A binder for the DUF2384 domain-containing protein of a Chloroflexota bacterium faced a mixed surface of helices and loops, where greasy side chains lay among acidic residues and polar backbone. The chemical problem was to cover the nonpolar parts without leaving polar groups buried and unpaired. All structures and effects on binding described here came from computation, not from experiment.

Target sequence: MSPATAVQSQAVRRLTQVMHDTSIDATGMARILDRDPKTVQRWLRHETEPRWEVREVVLSLNVVLERLAGVIDPASAEDWLFTPVPSLGHERPVELIRDGRARDVLNLIDALSEGVFV

Starting nanobody: EVQLQESGGGLVQAGGSLRLSCAASGSIKFIFPMGWYRQAPGKQREVVAVIAVNGRAKYVDSVKGRFTISRDNAKNTVYLQMNSLKPEDTAVYYCNVLVQGDSIYREWGKGTLVTVSS

The two are predicted to dock like this:
């Protein structure tokens, strides 16, 4: 695929914005996605696009990080993703996102947000 | 293991001002939104103001324009500037934070009394 025909996926554009907002760099994002840092860098440089299965995980991650930014310090977001959560059976949010269970993570974030406004 | 300490309460005449402070100490893994609540004699505890980590604030209608909530994330401290005080503002004021550690729970301060005389 030539650079002239490459289309920046919506998932990659949102990921770039999320990375700026959270200070997560490409190495941190690769750690979160369980991918090679070079693969993530190629997405960010618009040289490749993630396959549809990976794209769904990236989209889920974008939604999680965007919503989390309203609840905790964005600079703490990566650390939070790797921290076991008691109400999730001591699983880490990052594991749930990778396994297609981002809804459970979003429900937790919403509960944390509601607790503040109750 | 998180402890909240309020200060700044006291007796003030109507129309006066007070500034409340609340510092969080102890093992703080993540900084969550913080808030101020109050409880007047014989009444239920009610929300006064809440502030998210990004500075977005919400107020109960009865204090809008008179009270300002702010926070210092480096000190884990929340403030409530109370201007144009009215006798109906008389209450014990409590600060609050949602804590994530081995469990998720709300942590409350011990309260600081504000008395507004006519």
């Amino acid at each position: 695929m030539s650079p002239a025909t490459a289309v920046q996926s919506q998932a990659v554009r949102r990921l770039t914005q999320v990375m700026h907002d959270t200070s997560i760099d490409a190495t941190g994002m690769a750690r979160i996605l369980d991918r090679d840092p070079k693969t993530v860098q190629r997405w960010l440089r618009h040289e490749t696009e993630p396959r549809w299965e990976v794209r769904e995980v990236v989209l889920s991650l974008n939604v999680v990080l965007e919503r989390l930014a309203g609840v905790i310090d964005p600079a703490s977001a990566e650390d939070w993703l790797f921290t076991p959560v008691p109400s999730l059976g001591h699983e880490r949010p990052v594991e749930l996102i990778r396994d297609g269970r981002a809804r459970d993570v979003l429900n937790l974030i919403d509960a944390l947000s509601e607790g503040v406004f109750v | 293991e998180v402890q909240l300490q309020e200060s700044g309460g006291g007796l003030v005449q109507a129309g006066g001002s007070l500034r409340l402070s609340c510092a969080a100490s102890g093992s703080i893994k993540f900084i969550f939104p913080m808030g101020w609540y109050r409880q007047a004699p014989g009444k239920q505890r009610e929300v006064v103001a809440v502030i998210a980590v990004n500075g977005r604030a919400k107020y109960v209608d009865s204090v809008k324009g008179r009270f300002t909530i702010s926070r210092d994330n480096a000190k884990n401290t929340v403030y409530l500037q109370m201007n144009s005080l009215k006798p109906e503002d008389t209450a014990v004021y409590y600060c609050n934070v949602l804590v994530q550690g081995d469990s998720i729970y709300r942590e409350w301060g011990k309260g600081t009394l504000v008395t507004v005389s006519s």

Residues are numbered sequentially along each chain, not by an antibody scheme. Each step made one or two substitutions in the incumbent, the best binder so far, and was compared with it. The starting nanobody had no reliable modelled pose on the target.

## Step 1: Position 32

Changing phenylalanine 32 to valine, in the binder's first complementarity-determining region (CDR1), left the ranking about the same, and the incumbent stayed. Neither version docked convincingly, so the tie said little about the ring's value.

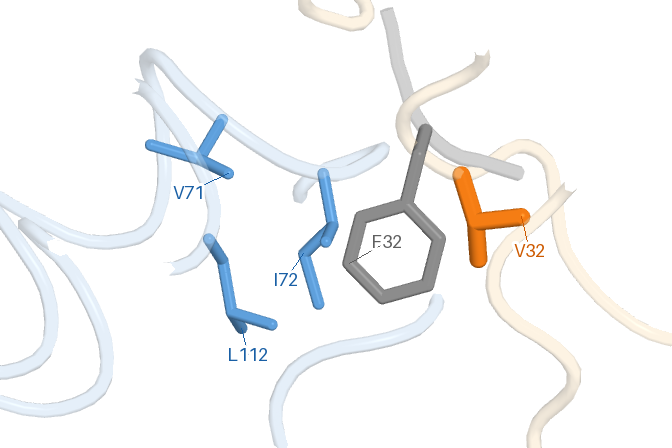
Phenylalanine 32 to valine, with the old side chain in gray, the new in orange and the target's Val71, Ile72 and Leu112 in blue. Here and below, any dashes link polar atoms that lie close in one sampled model; a bond that most other predictions lack is treated as absent in the text.

## Step 2: Position 29

The substitution of lysine 29 to phenylalanine, also in CDR1, ranked worse and was dropped. A flexible, charged side chain became an aromatic one, but with both poses uncertain, contacts could not explain the decline.

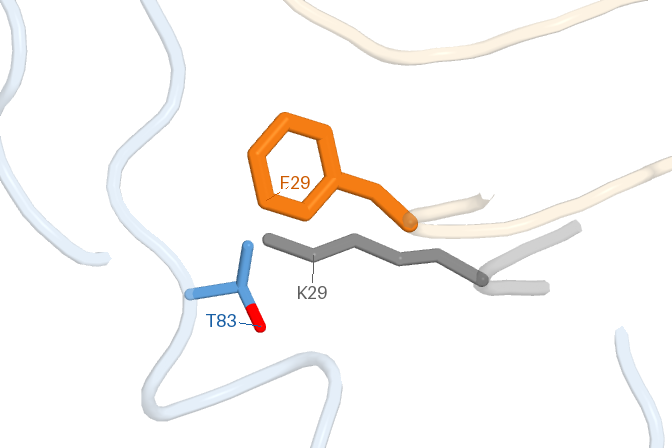
Lysine 29 to phenylalanine, with the target's Thr83.

## Step 3: Position 52

In CDR2, alanine 52 to serine underperformed in silico. The added hydroxyl brought no dependable pose from which to read a cause, and alanine remained.

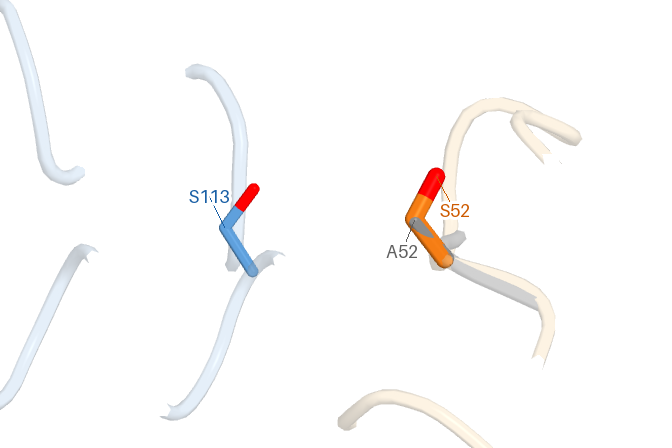
Alanine 52 to serine near the target's Ser113, with the old binder laid onto the new pose.

## Step 4: Positions 33 and 102

Proline 33 to arginine in CDR1, together with aspartate 102 to proline in CDR3, was far superior by the score and gave a new incumbent. A credible pose appeared, with the binder's Arg33 resting against target Gly115 and its Pro102 grazing target Pro86.

Arginine offered reach and hydrogen-bond donors that proline lacked, while removing the aspartate may have eased the approach to an acidic surface. Because the substitutions came together, neither could take the credit alone.

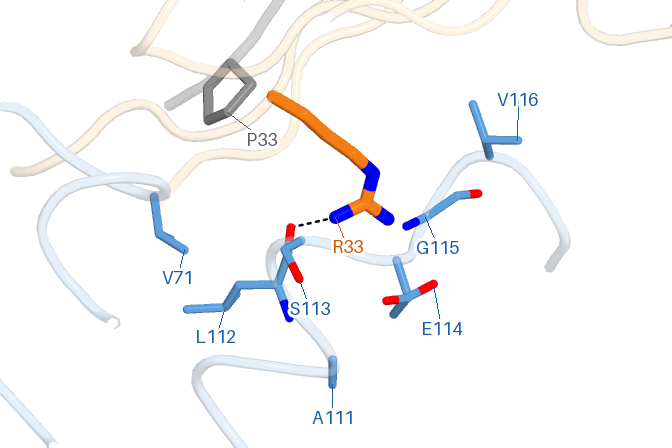
Proline 33 to arginine, with the target's Val71 and the stretch from Ala111 to Val116.

## Step 5: Position 106

Arginine 106 to glutamate, in CDR3, was predicted to be harmless but brought no clear gain, so it was not kept. The arginine had only brushed target Val118, and the glutamate found no lasting partner. Tolerance of a charge reversal suggested a peripheral position.

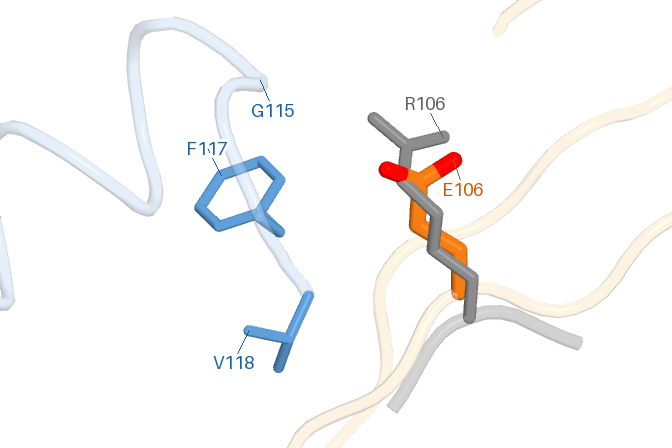
Arginine 106 to glutamate, with the target's Gly115, Phe117 and Val118.

## Step 6: Positions 29 and 106

With lysine 29 to glutamate and arginine 106 to serine, the modelled interface deteriorated sharply, and the pair was discarded. The two original residues had made only glancing contact with target Thr83 and Val118, respectively, yet the pose became unreliable.

Since position 106 had just tolerated glutamate, position 29 was the likelier culprit, perhaps through repulsion from the target's acidic groups. This step did not isolate it, however.

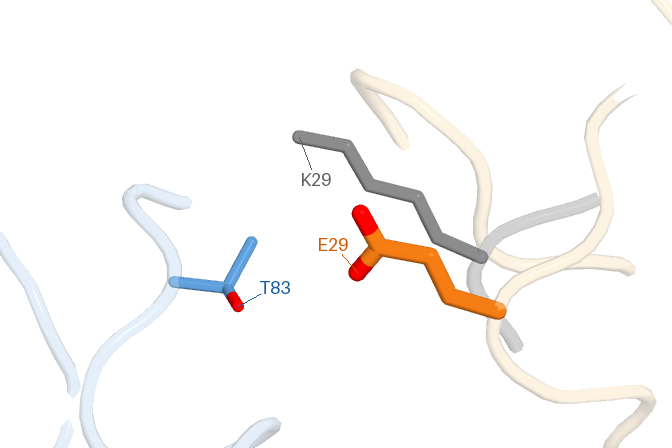
Lysine 29 to glutamate near the target's Thr83, with the variant laid onto the earlier design's pose.

## Step 7: Positions 30 and 53

Phenylalanine 30 to tyrosine, combined with valine 53 to glutamate, ranked far worse and was rejected. The binder's Phe30 had nestled against target Ile72, Ser76, Asp79, Trp80 and Thr83, while its Val53 had covered target Gly70, Val71 and Ile72. The variant had no trustworthy pose.

Both substitutions put polar groups where nonpolar ones had packed. Burying a hydroxyl or carboxylate without a partner is costly, so either could have been responsible.

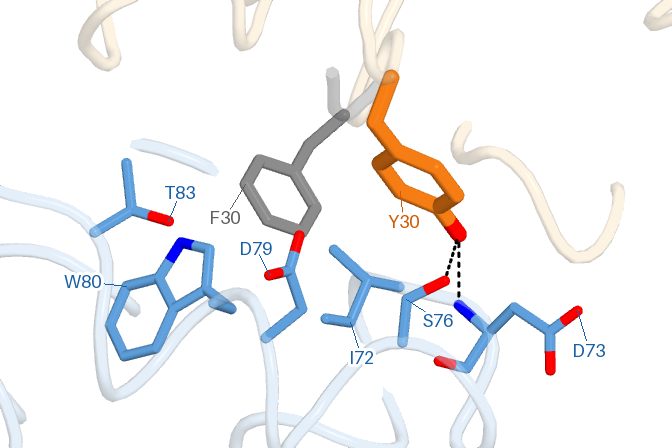
Phenylalanine 30 to tyrosine, with the target's Ile72, Asp73, Ser76, Asp79, Trp80 and Thr83.

## Step 8: Position 104

Isoleucine 104 to proline, in CDR3, was predicted to be very harmful, and isoleucine stayed. Its branched hydrocarbon had lain against target Leu112, whereas the proline variant could not be placed with confidence. Proline shortens the reach, restricts the backbone and removes an amide hydrogen, so packing, loop shape or both may have suffered.

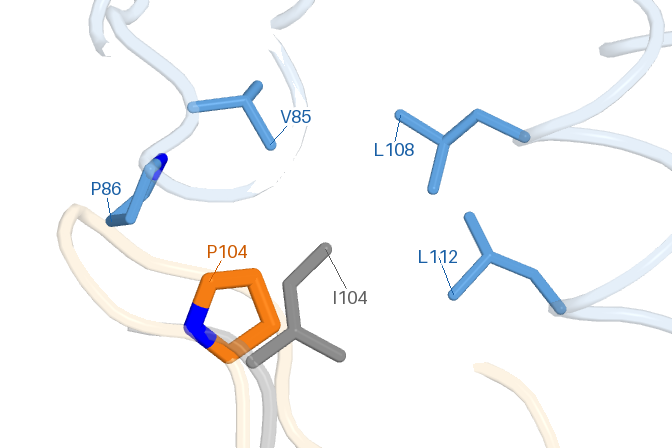
Isoleucine 104 to proline near the target's Val85, Pro86, Leu108 and Leu112, with the variant laid onto the earlier design's pose.

## Step 9: Position 30

The variant carrying phenylalanine 30 to glycine was far inferior by the score and went no further. Glycine left no side chain to fill the space between target Ile72, Trp80 and their neighbors, and the pose lost its definition. This single substitution pointed to the ring as an anchor, although added backbone flexibility may also have mattered.

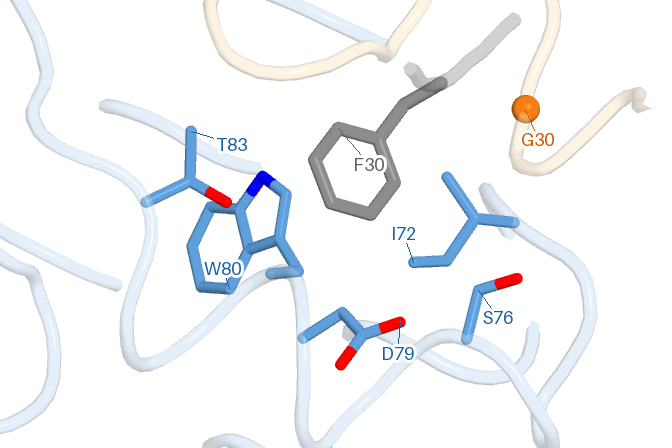
Phenylalanine 30 to glycine, with the target's Ile72, Ser76, Asp79, Trp80 and Thr83.

## Step 10: Positions 102 and 106

The modelled interface improved with proline 102 to valine and arginine 106 to asparagine, and both entered the incumbent. The binder's Val102 lightly touched target Pro84 as well as Pro86, while Asn106 gave up the arginine's faint contact with target Val118.

Such small differences did not readily explain the gain. CDR3 may have settled more comfortably without proline, but the two contributions were not separated.

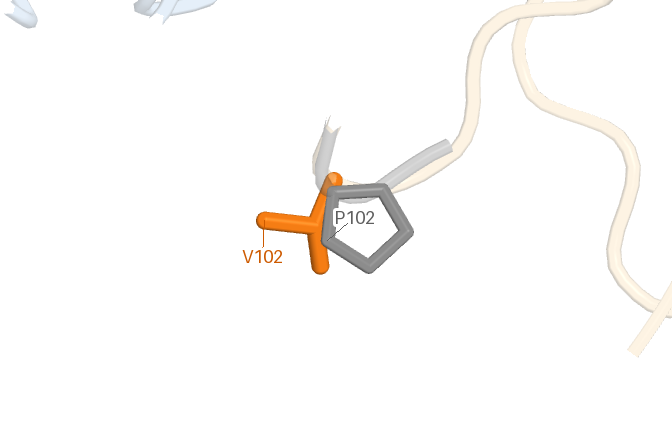
Proline 102 to valine, with no target residue close enough to be drawn.

## Step 11: Position 30

Phenylalanine 30 to isoleucine underperformed badly in silico and was set aside. The ring's seat among target Ile72, Trp80 and Thr83 gave way to an uncertain pose. Hydrophobicity alone was apparently insufficient: together with the glycine result, this suggested a need for the breadth and flatness of phenylalanine.

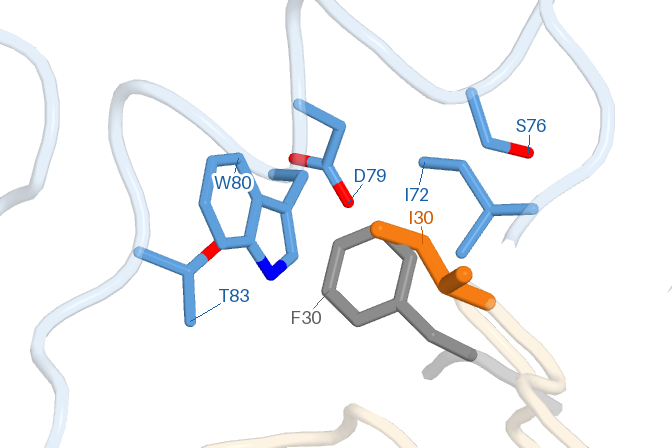
Phenylalanine 30 to isoleucine, with the target's Ile72, Ser76, Asp79, Trp80 and Thr83.

## Step 12: Position 52

Alanine 52 to leucine outperformed the incumbent in silico and replaced it. Alanine had scarcely reached target Gly70, whereas leucine packed against target Ser113. Elsewhere, the binder's Arg33 gained a hydrogen bond to the backbone of target Ala111, and its Asn54 formed a backbone-to-backbone hydrogen bond with target Gly70.

The longer nonpolar side chain probably filled a gap and seated the neighboring loops better, something the small, polar serine tried earlier could not have offered.

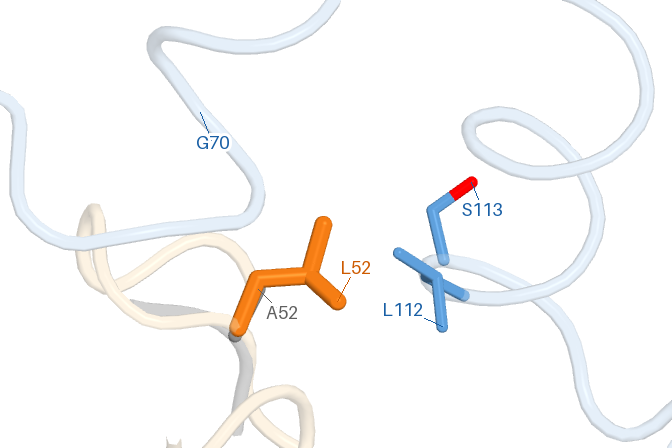
Alanine 52 to leucine, with the target's Gly70, Leu112 and Ser113.

## Step 13: Positions 32 and 53

Pairing phenylalanine 32 to histidine with valine 53 to isoleucine ranked far worse, leaving the incumbent in place. The binder's Phe32 had spanned target Ile72 and Leu112, but histidine held only Leu112. Ile53 added target Gly70 to the valine's contacts with Val71 and Ile72, yet the binder's Asn54 lost its backbone bond to Gly70.

A smaller, more polar ring may have suited the greasy patch poorly, or the extra bulk at position 53 may have displaced CDR2.

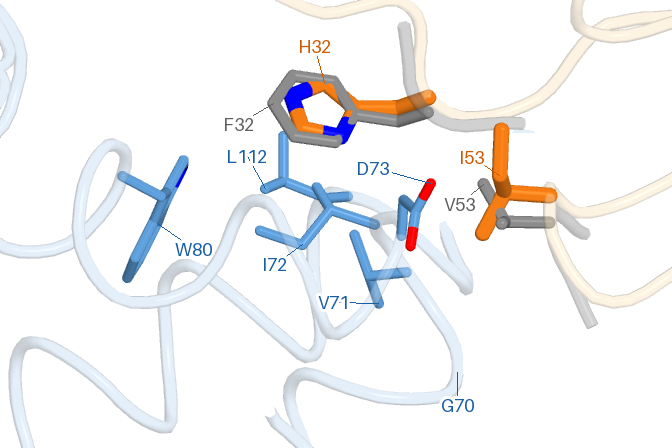
Valine 53 to isoleucine and phenylalanine 32 to histidine, with the target's Gly70 through Asp73, Trp80 and Leu112.

## Step 14: Positions 33 and 52

Arginine 33 to phenylalanine plus leucine 52 to phenylalanine was predicted to be strongly harmful, and neither was retained. The binder's Arg33 had hydrogen-bonded to the backbone of target Ala111, Leu112 and Glu114, which a phenyl ring cannot do. Phe33 merely lay on target Gly115, and Phe52 touched both Ser113 and Gly115.

The pose shifted. The binder's Gln100 gained a hydrogen bond to target Thr83 and its Ile104 met target Trp80 and Thr83, but its Phe30 came away from target Asp79, Trp80 and Thr83. The new contacts evidently did not repay the losses.

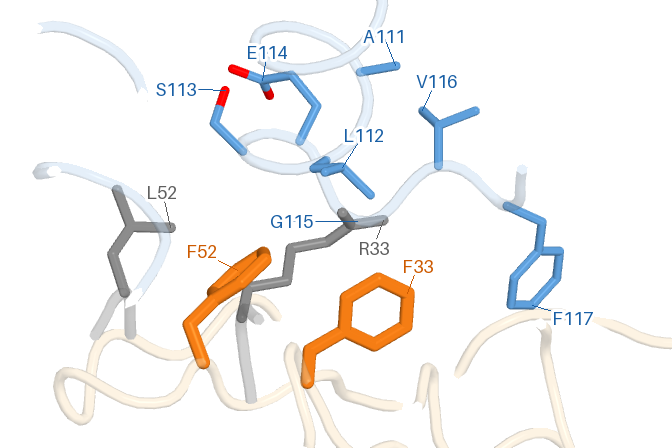
Arginine 33 to phenylalanine and leucine 52 to phenylalanine, with the target's Ala111 through Phe117.

## Step 15: Position 32

After phenylalanine 32 to methionine, the modelled interface deteriorated greatly, so phenylalanine was kept. Methionine preserved the contacts with target Ile72 and Leu112 and even reached Val71. However, the hydrogen bonds from binder Arg33 to target Ala111 and between binder Asn54 and target Gly70 disappeared.

The rigid ring may have braced its neighbors in a way that a flexible chain could not. The earlier tie with valine was no contradiction, since that binder had lacked a settled pose to lose.

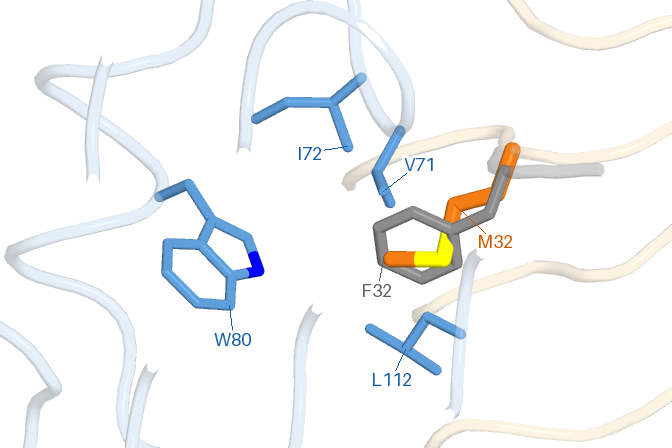
Phenylalanine 32 to methionine, with the target's Val71, Ile72, Trp80 and Leu112.

## Step 16: Positions 33 and 52

Arginine 33 to tyrosine, made with leucine 52 to glycine, proved far inferior by the score and was not adopted. No convincing pose survived. Tyrosine's hydroxyl was probably a poor replacement for the arginine's bonds to the target backbone, and glycine removed the packing against target Ser113. Either loss might have sufficed.

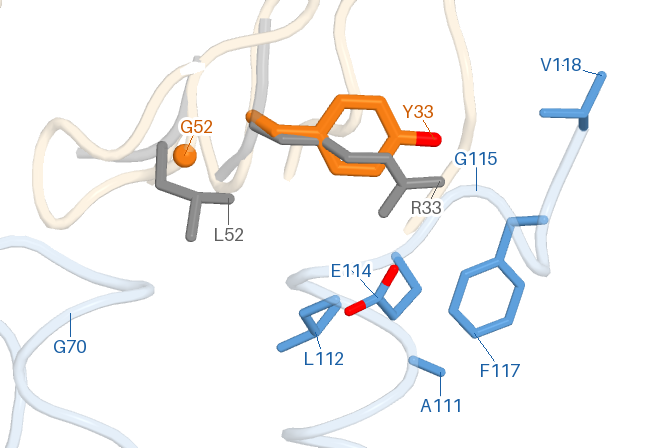
Arginine 33 to tyrosine and leucine 52 to glycine near the target's Gly70, Ala111, Leu112, Glu114 and Gly115, with the variant laid onto the earlier design's pose.

## Step 17: Positions 52 and 100

Leucine 52 to phenylalanine with glutamine 100 to tyrosine ranked far worse, and the incumbent held. The binder's Leu52 had packed on target Ser113 and its Gln100 had hydrogen-bonded to target Trp80, but the variant could not be docked reliably. Either ring may have crowded the interface. Phe52 had now appeared in two unsuccessful pairs, though never alone.

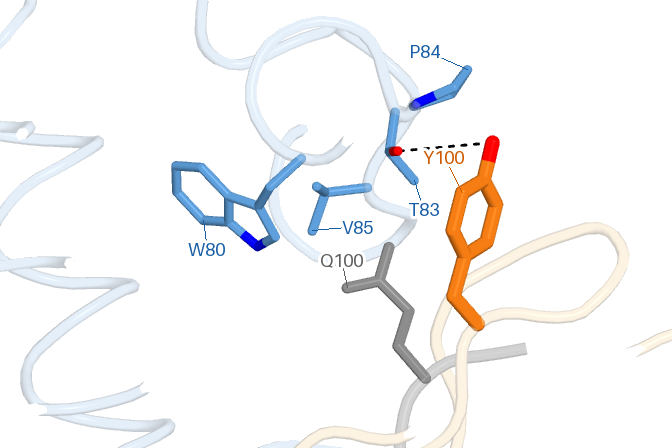
Glutamine 100 to tyrosine, with the target's Trp80, Thr83, Pro84 and Val85.

## The resulting design

The overall best was the design from step 12, which ranked far better than the start and had a confidently predicted interface. It carried proline 33 to arginine, alanine 52 to leucine, aspartate 102 to valine (by way of proline) and arginine 106 to asparagine.

Final nanobody: EVQLQESGGGLVQAGGSLRLSCAASGSIKFIFRMGWYRQAPGKQREVVAVILVNGRAKYVDSVKGRFTISRDNAKNTVYLQMNSLKPEDTAVYYCNVLVQGVSIYNEWGKGTLVTVSS

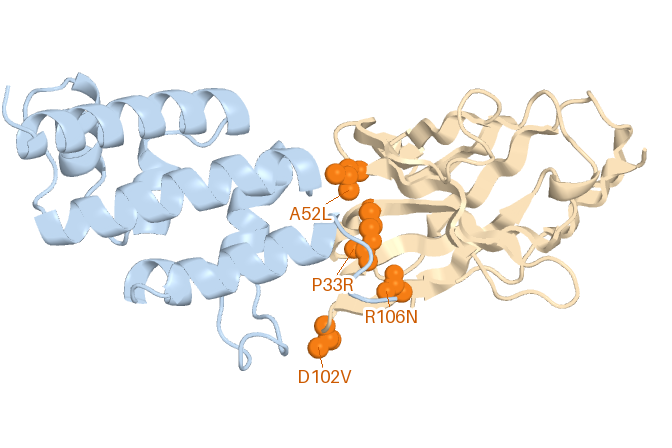
The whole final complex, with the target in pale blue, the binder in pale orange and the side chains that differ from the start as orange spheres.

The predictions favored a nonpolar core built on two binder phenylalanines: Phe30 against target Ile72 and Trp80, and Phe32 across target Ile72 and Leu112. Around them, they favored aliphatic side chains, with binder Leu52 on target Ser113, Val53 on Val71 and Ile72, and Ile104 on Leu108 and Leu112. The binder's Leu98 also covered target Leu112, though it was never varied.

The preferred polar groups had defined partners. Binder Arg33 bonded to the target backbone at Ala111, Leu112 and Glu114, and binder Gln100 to target Trp80. The untested binder residues Asn54 and Lys58 supplied a backbone bond to target Gly70 and a salt bridge to target Glu114. Position 106 appeared permissive.

The predictions argued against replacing either phenylalanine, even with another hydrophobic residue, and against proline at 104. Less conclusively, because these came in pairs, they disfavored acids at 29 or 53 and aromatic rings at 33, 52 or 100. Extra contacts did not help where the modelled backbone hydrogen bonds were lost.